The target is a bacterial sirohydrochlorin cobaltochelatase.

Target sequence: MKDAMLVMVHGSPRPIANTDMFAVVDVVRERGVYPIVEVGFMECNEPSIPQAIDRCVEQGAQRVIAVPYFLHTGMHVTDDLPNLLDQAQAQYPEVQFLMGDYLGHDPLLADVILERAKQVEA

Starting binder sequence: SELERELREQLGNIGRALERFRRSLAAAEAAPLSGEAREAAVENVIAQHSNRLRILIRRYRERLEEYLAQ

Co-folded model of the target and the binder:
């Protein structure tokens, strides 16, 4: 089974705001867990989430594992992203689409927050 | 209470996810597909929505445990 990871990002009217997210995704790609890694945007930037899904399928993905790159929940995370994956599942009935949880509350995030605070304790 | 409000919201999210599952399953069963293609489409919808519900139920259980610990 050929897996793709899809990172779903809000997007920004200032493209430079996406730079750090792309750096994180590059690290994910370098770890080699998934043969296909794509980024899709809800707004402002290309590729859109539907376009990124098309790219995953064109590369031969049989399963797409979509992860919201969001720290907070909201109507976009609870409604819009599931709707987009419902539409994808209808468009590609033989491809499996699964959505992971958003990033909201993970001990690794607490570690990062503490590290950043420590960096300013001179 | 703040936790009670959040628990009600999460139950609402579960309810909406169940309705999405019902609609997606009906659409997959009505699609102009046959044989193994239809079976795969239905199984993929089941897997997709089961995964979504599992995450929502886990979140609800976590908040409920916090509420009961108070």
């Amino acid at each position: 089974m050929k897996d793709a990871m899809l990172v779903m990002v809000h997007g920004s009217p200032r493209p430079i705001a996406n730079t750090d997210m792309f750096a994180v995704v590059d690290v994910v790609r370098e770890r080699g867990v998934y043969p296909i890694v794509e980024v899709g945007f809800m707004e402002c930037n290309e590729p859109s989430i539907p376009q990124a899904i098309d790219r995953c399928v064109e590369q031969g993905a049989q399963r797409v594992i979509a992860v919201p790159y969001f720290l907070h929940t909201g109507m976009h995370v609870t409604d819009d992203l599931p709707n987009l994956l419902d539409q994808a599942q209808a468009q590609y009935p033989e491809v499996q689409f699964l959505m992971g949880d958003y990033l909201g509350h993970d001990p690794l995030l607490a570690d990062v927050i503490l590290e950043r605070a420590k960096q300013v304790e001179a | 209470s703040e936790l009670e409000r959040e628990l009600r919201e999460q139950l609402g999210n579960i309810g909406r996810a169940l309705e999405r599952f019902r609609r997606s399953l009906a659409a997959a069963e009505a699609a102009p597909l046959s044989g193994e293609a239809r079976e795969a489409a239905v199984e993929n919808v089941i897997a997709q929505h089961s995964n979504r519900l599992r995450i929502l139920i886990r979140r609800y259980r976590e908040r409920l445990e916090e509420y009961l610990a108070q």

All structures and changes in binding described here are computed predictions, not measurements.

## Variant 1

The first mutations are R20V+N44R. In the binder's first helix, R20 forms a salt bridge with target D79 and a hydrogen bond with N83. In the second, N44 hydrogen-bonds to the target backbone at P93 and V95 and rests against Q96. Once both are introduced, the predicted binding becomes much weaker. The binder cannot be placed reliably, perhaps because two polar anchors are disturbed at once.

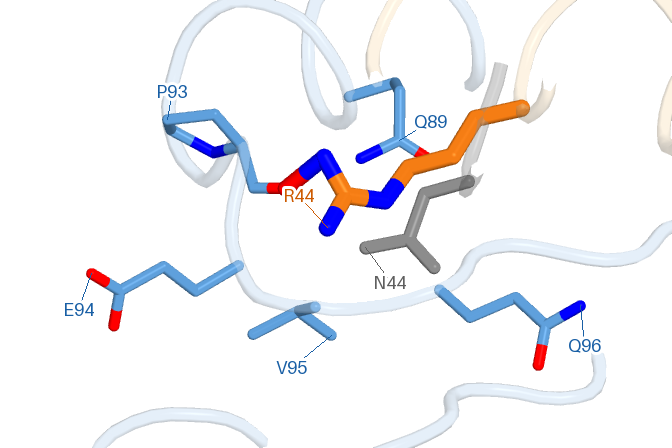
N44R near target P93, V95 and Q96, with the old side chain gray, the new one orange and target residues blue. Throughout, dashed lines are the polar contacts of just the one model drawn; the text counts only contacts that most of the models share.

## Variant 2

Q48R replaces a second-helix glutamine that hydrogen-bonds to the backbone of target L85 and lies against Q89 and F97. This variant's predicted affinity is lower than that of the parent sequence. Its placement is uncertain, but arginine may be too long for this spot.

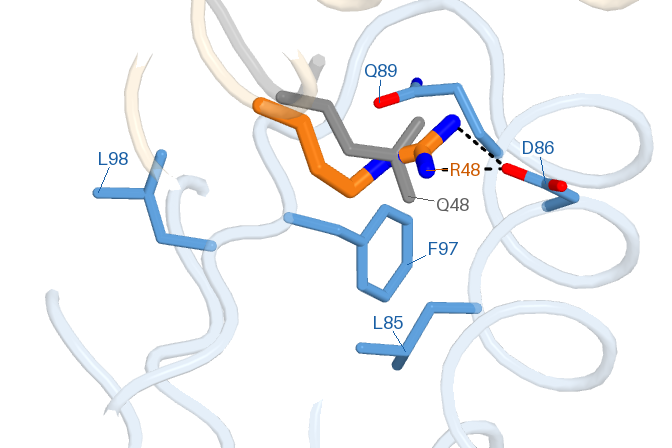
Q48R beside target L85, Q89 and F97.

## Variant 3

In N13H+R52H, the first-helix asparagine only grazes target T78, while the second-helix arginine lies over P82 and pairs with D86. The mutations are expected to leave the complex about as stable as before. H13 settles against target T78, and H52 against P82 and M99. The lost salt bridge may be offset by new links from binder R16 to target D79 and binder S24 to target D86.

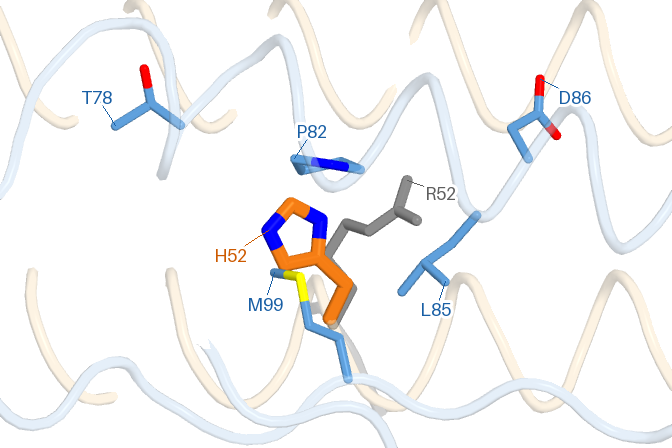
R52H near target P82, D86 and M99.

## Variant 4

Q48R+R52H changes the residues contacting target L85, Q89 and F97, and P82 and D86, respectively. With both present, the modelled hold loosens sharply. No dependable arrangement emerges. Q48R was already unfavorable alone, and losing the neighboring salt bridge may compound the damage.

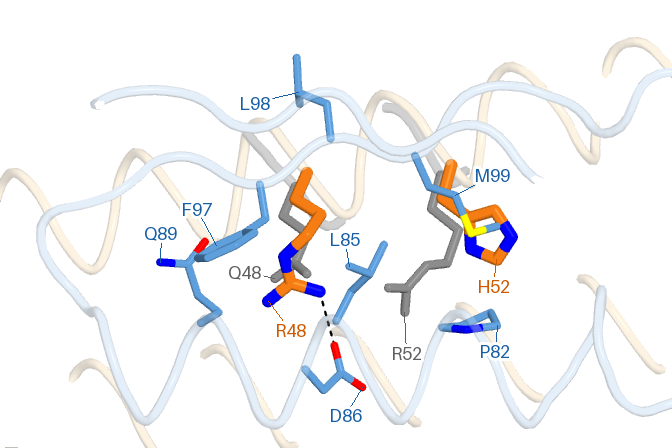
Q48R+R52H with target P82, L85, D86, Q89 and F97.

## Variant 5

A40S alters a second-helix alanine that just brushes target P93. The computed verdict is neutral. Serine makes only glancing contact with target P93 and E94, and binder N44 loses its bond to the V95 backbone, apparently at little cost.

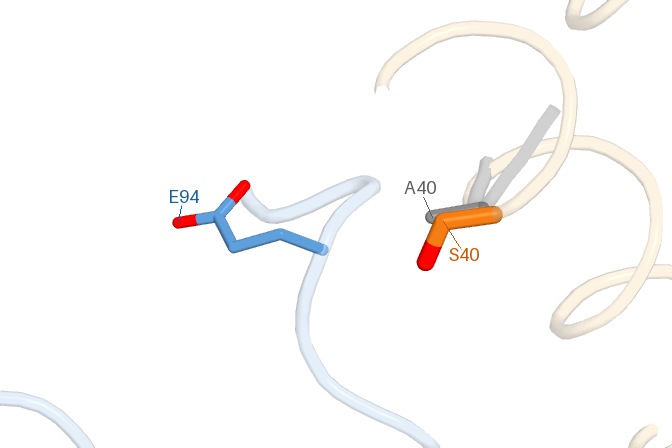
A40S beside target E94.

## Variant 6

A37E+N44R combines a second-helix position that has no stable target contact with the asparagine that bonds to the backbone of target P93 and V95. With these mutations, the design becomes a weaker binder in the prediction. Its position on the target is again uncertain. Both variants carrying N44R lose ground, suggesting that the short amide matters, although glutamate might also be repelled by target E94.

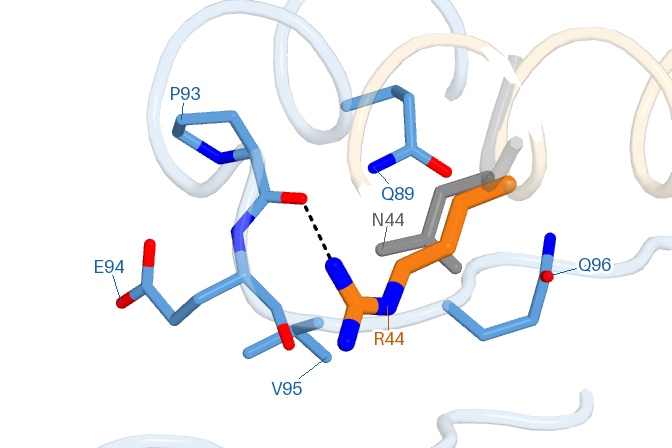
N44R near target P93, V95 and Q96.

## Variant 7

A37R+A41L enlarges two second-helix alanines: A37 makes no lasting contact, and A41 touches target P93. Predicted affinity is higher, and this variant becomes the parent sequence. R37 forms a salt bridge with target E94, while L41 covers Q89 as well as P93. Charge pairing and extra buried surface could both contribute. Nearby, binder Q48 trades target L85 and Q89 for a hydrogen bond to D86, and binder R52 reaches the backbone of target V77.

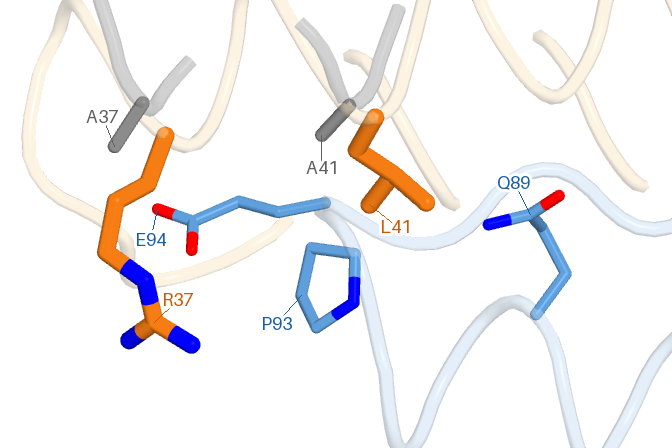
A37R+A41L with target Q89, P93 and E94.

## Variant 8

L33M+R52K changes the loop leucine resting on target P93 and the arginine that now bonds to the V77 backbone and leans on M99. The pair is expected to weaken the complex. M33 keeps the proline contact, but K52 hardly reaches target V77 or M99, and binder N51 loses contact with target L98. Lysine may be a poor substitute for arginine's broad, flat tip, though neither mutation is tested alone.

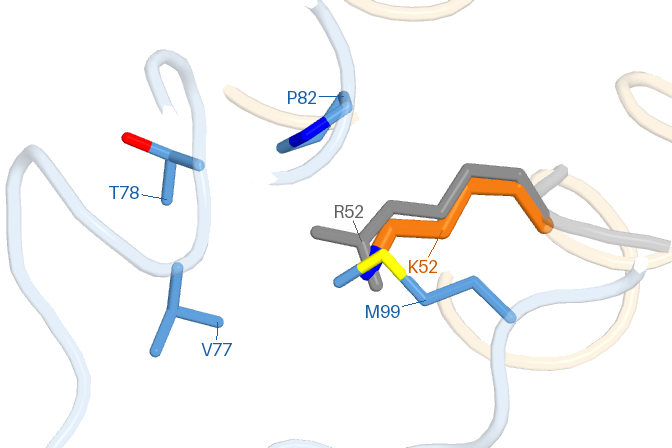
R52K near target V77 and M99.

## Variant 9

In L41F+R58Y, the leucine covers target Q89 and P93, and the arginine, late in the second helix, pairs with D101. With both mutations, the predicted grip stays about the same. F41 adds contact with target A90, while Y58 finds no consistent partner. Either the changes offset each other or that salt bridge contributes little.

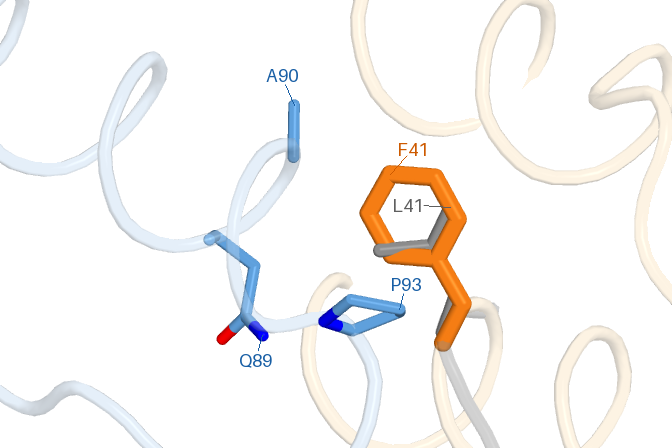
L41F against target Q89, A90 and P93.

## Variant 10

E29Q removes a charge from a first-helix residue with no regular target contact. The calculation finds neither gain nor loss. Glutamine also stays clear of the target, which probably explains the indifference.

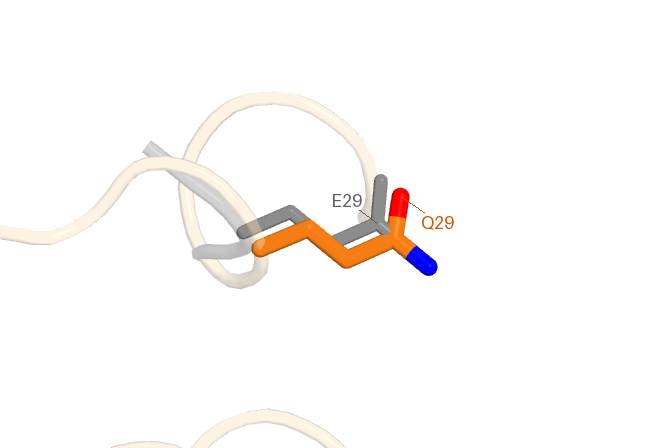
E29Q, with no target residue close enough to draw.

## Variant 11

Next comes R20L+A40P. In the parent sequence, R20 pairs with target D79 and D86, hydrogen-bonds to N83 and lies on P82, while A40 touches E94. Once these are replaced, modelled binding becomes weaker. L20 retains only target P82, and P40 skims P93. Binder L33 loses target P93 and binder Q48 its bond to D86, and new contacts from binder R16, S24 and N44 evidently fail to compensate. Leucine cannot reproduce the polar network, and proline may distort the helix.

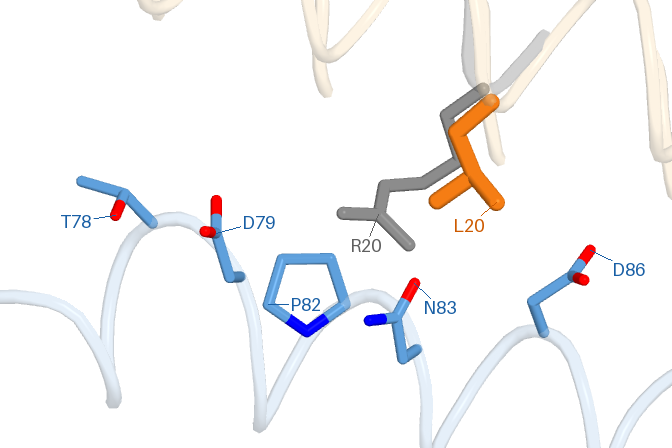
R20L near target D79, P82, N83 and D86.

## Variant 12

L41F now appears alone, replacing the leucine over target Q89 and P93. Its predicted affinity is essentially that of the parent sequence. The ring again reaches target A90 without evident benefit. This also suggests that the R58 salt bridge lost in variant 9 was dispensable.

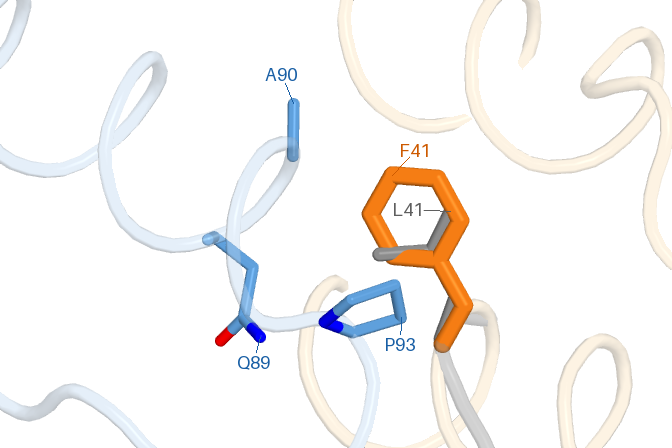
L41F with target Q89, A90 and P93.

## Variant 13

Q48G removes the side chain that hydrogen-bonds to target D86 and rests on F97. The mutation is expected to strengthen the complex, and it is carried into the parent sequence. Glycine has only marginal contact with target F97 and L98, but binder R52 leaves V77 and M99 to lie on P82 and pair with D86. Together with the Q48R result, this suggests a crowded position, where removing bulk lets a neighbor engage the target better.

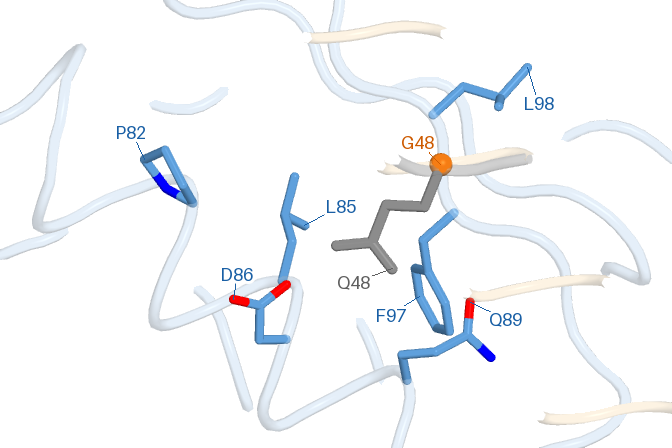
Q48G near target P82, D86, F97 and L98.

## Variant 14

R37K+A40L changes the arginine paired with target E94 and an alanine at the fringe of P93 and E94. With both in place, the computed hold is about unchanged. K37 preserves the salt bridge and lies against both target residues, while L40 touches E94. Either positive side chain seems adequate at 37.

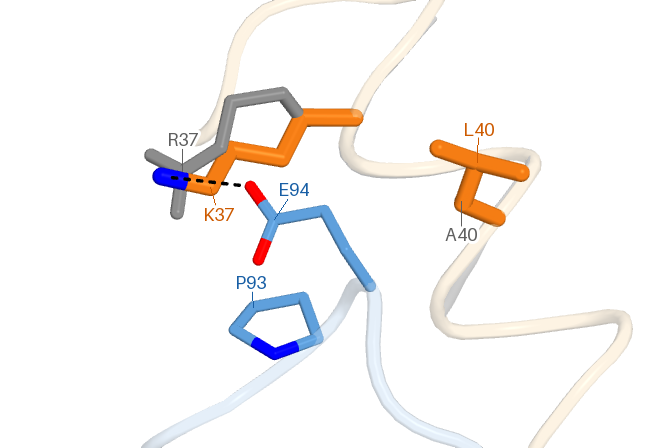
R37K+A40L beside target P93 and E94.

## Variant 15

L41E+R52H replaces the leucine on target Q89 and P93 and the arginine engaging P82 and D86. The prediction is a large loss, with no trustworthy placement of the binder. A charge against proline is plausibly costly. Histidine at 52 was tolerated in variant 3, but its salt bridge may matter more in this parent sequence.

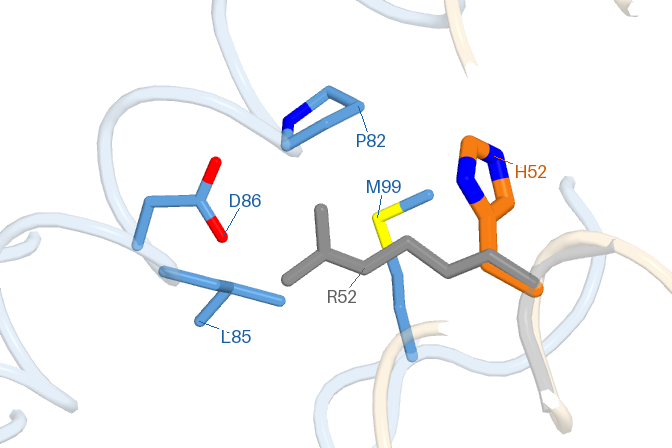
R52H near target P82 and D86.

## Variant 16

L41S+I55V shrinks two second-helix residues, the leucine over target Q89 and P93 and the isoleucine over G100 and D101. Together they give a weaker predicted binder. S41 keeps only target P93 and V55 only D101. The reduced coverage probably outweighs a new contact between binder A47 and target Q96.

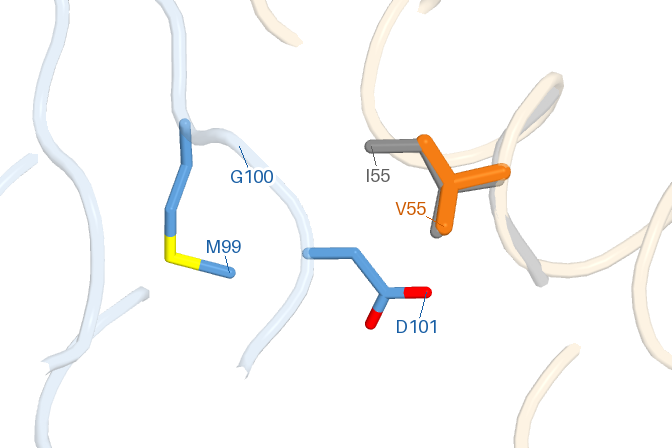
I55V beside target G100 and D101.

## Variant 17

R20H+R59M replaces the arginine spanning target D79, P82, N83 and D86 and a second-helix arginine that pairs with D101 and lies against Y102. Predicted affinity is far lower. H20 hydrogen-bonds to target N83 and D86, M59 keeps only Y102, and binder N44 gains contact with target Q89. Neither new residue forms a salt bridge, so the likely cost is poorer pairing with the target's aspartates.

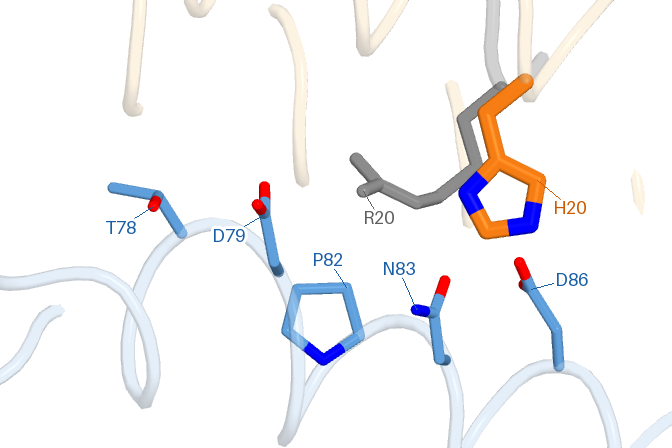
R20H near target D79, P82, N83 and D86.

## Variant 18

N13L+R59H changes the asparagine grazing target T78 and the arginine engaging D101 and Y102. The complex is expected to strengthen, and both mutations are kept. L13 sits against target T78, while H59 hydrogen-bonds to D101 and contacts Y102. Binder R16 gains a salt bridge with target D79, and binder A47 touches target Q96. Unlike methionine, histidine preserves a polar link to D101, though the gain cannot be assigned to either mutation alone.

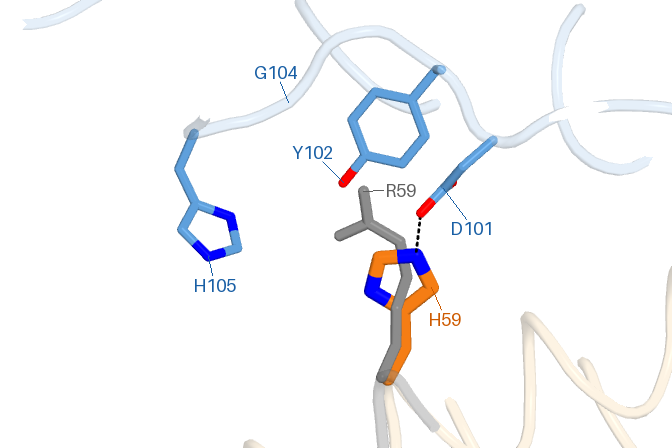
R59H with target D101 and Y102.

## What the predictions favor

The best design is variant 18, carrying N13L+A37R+A41L+Q48G+R59H. It is predicted to bind far better than the starting sequence, with a confidently modelled interface.

Final binder sequence: SELERELREQLGLIGRALERFRRSLAAAEAAPLSGERREALVENVIAGHSNRLRILIRHYRERLEEYLAQ

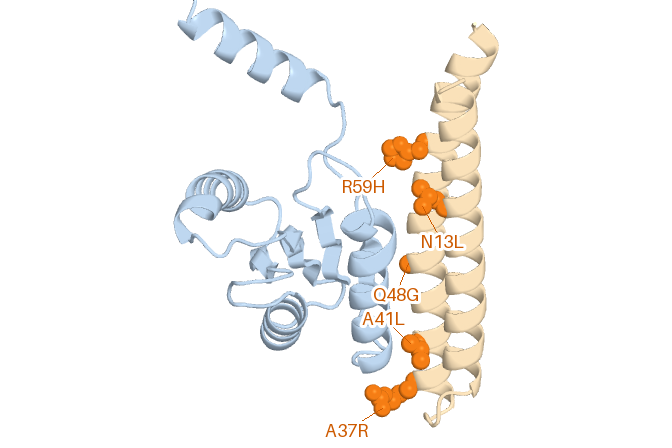
The final complex, with the target pale blue, the binder pale orange and side chains that differ from the start as orange spheres.

The predictions favor positive partners for the target's acidic residues: binder R16 and R20 at D79, R52 at D86, and arginine or lysine at binder position 37 for E94. Target D101 seems to want a polar partner at binder 59, where histidine serves, while the charge at binder 58 looks optional.

Nonpolar coverage is favored from leucine or phenylalanine at binder 41 over target Q89 and P93, isoleucine at 55 over G100 and D101, and possibly leucine at 13 against T78. Binder N44 and N51 supply short amides that bond to the target backbone at P93, V95 and M99. Position 48 does best with glycine, the clearest lesson because it comes from a single mutation.

The predictions argue against arginine at binder 48. On the weaker evidence of paired mutations, they also discourage replacing R20, arginine at 44, lysine at 52, proline at 40, and serine or glutamate at 41.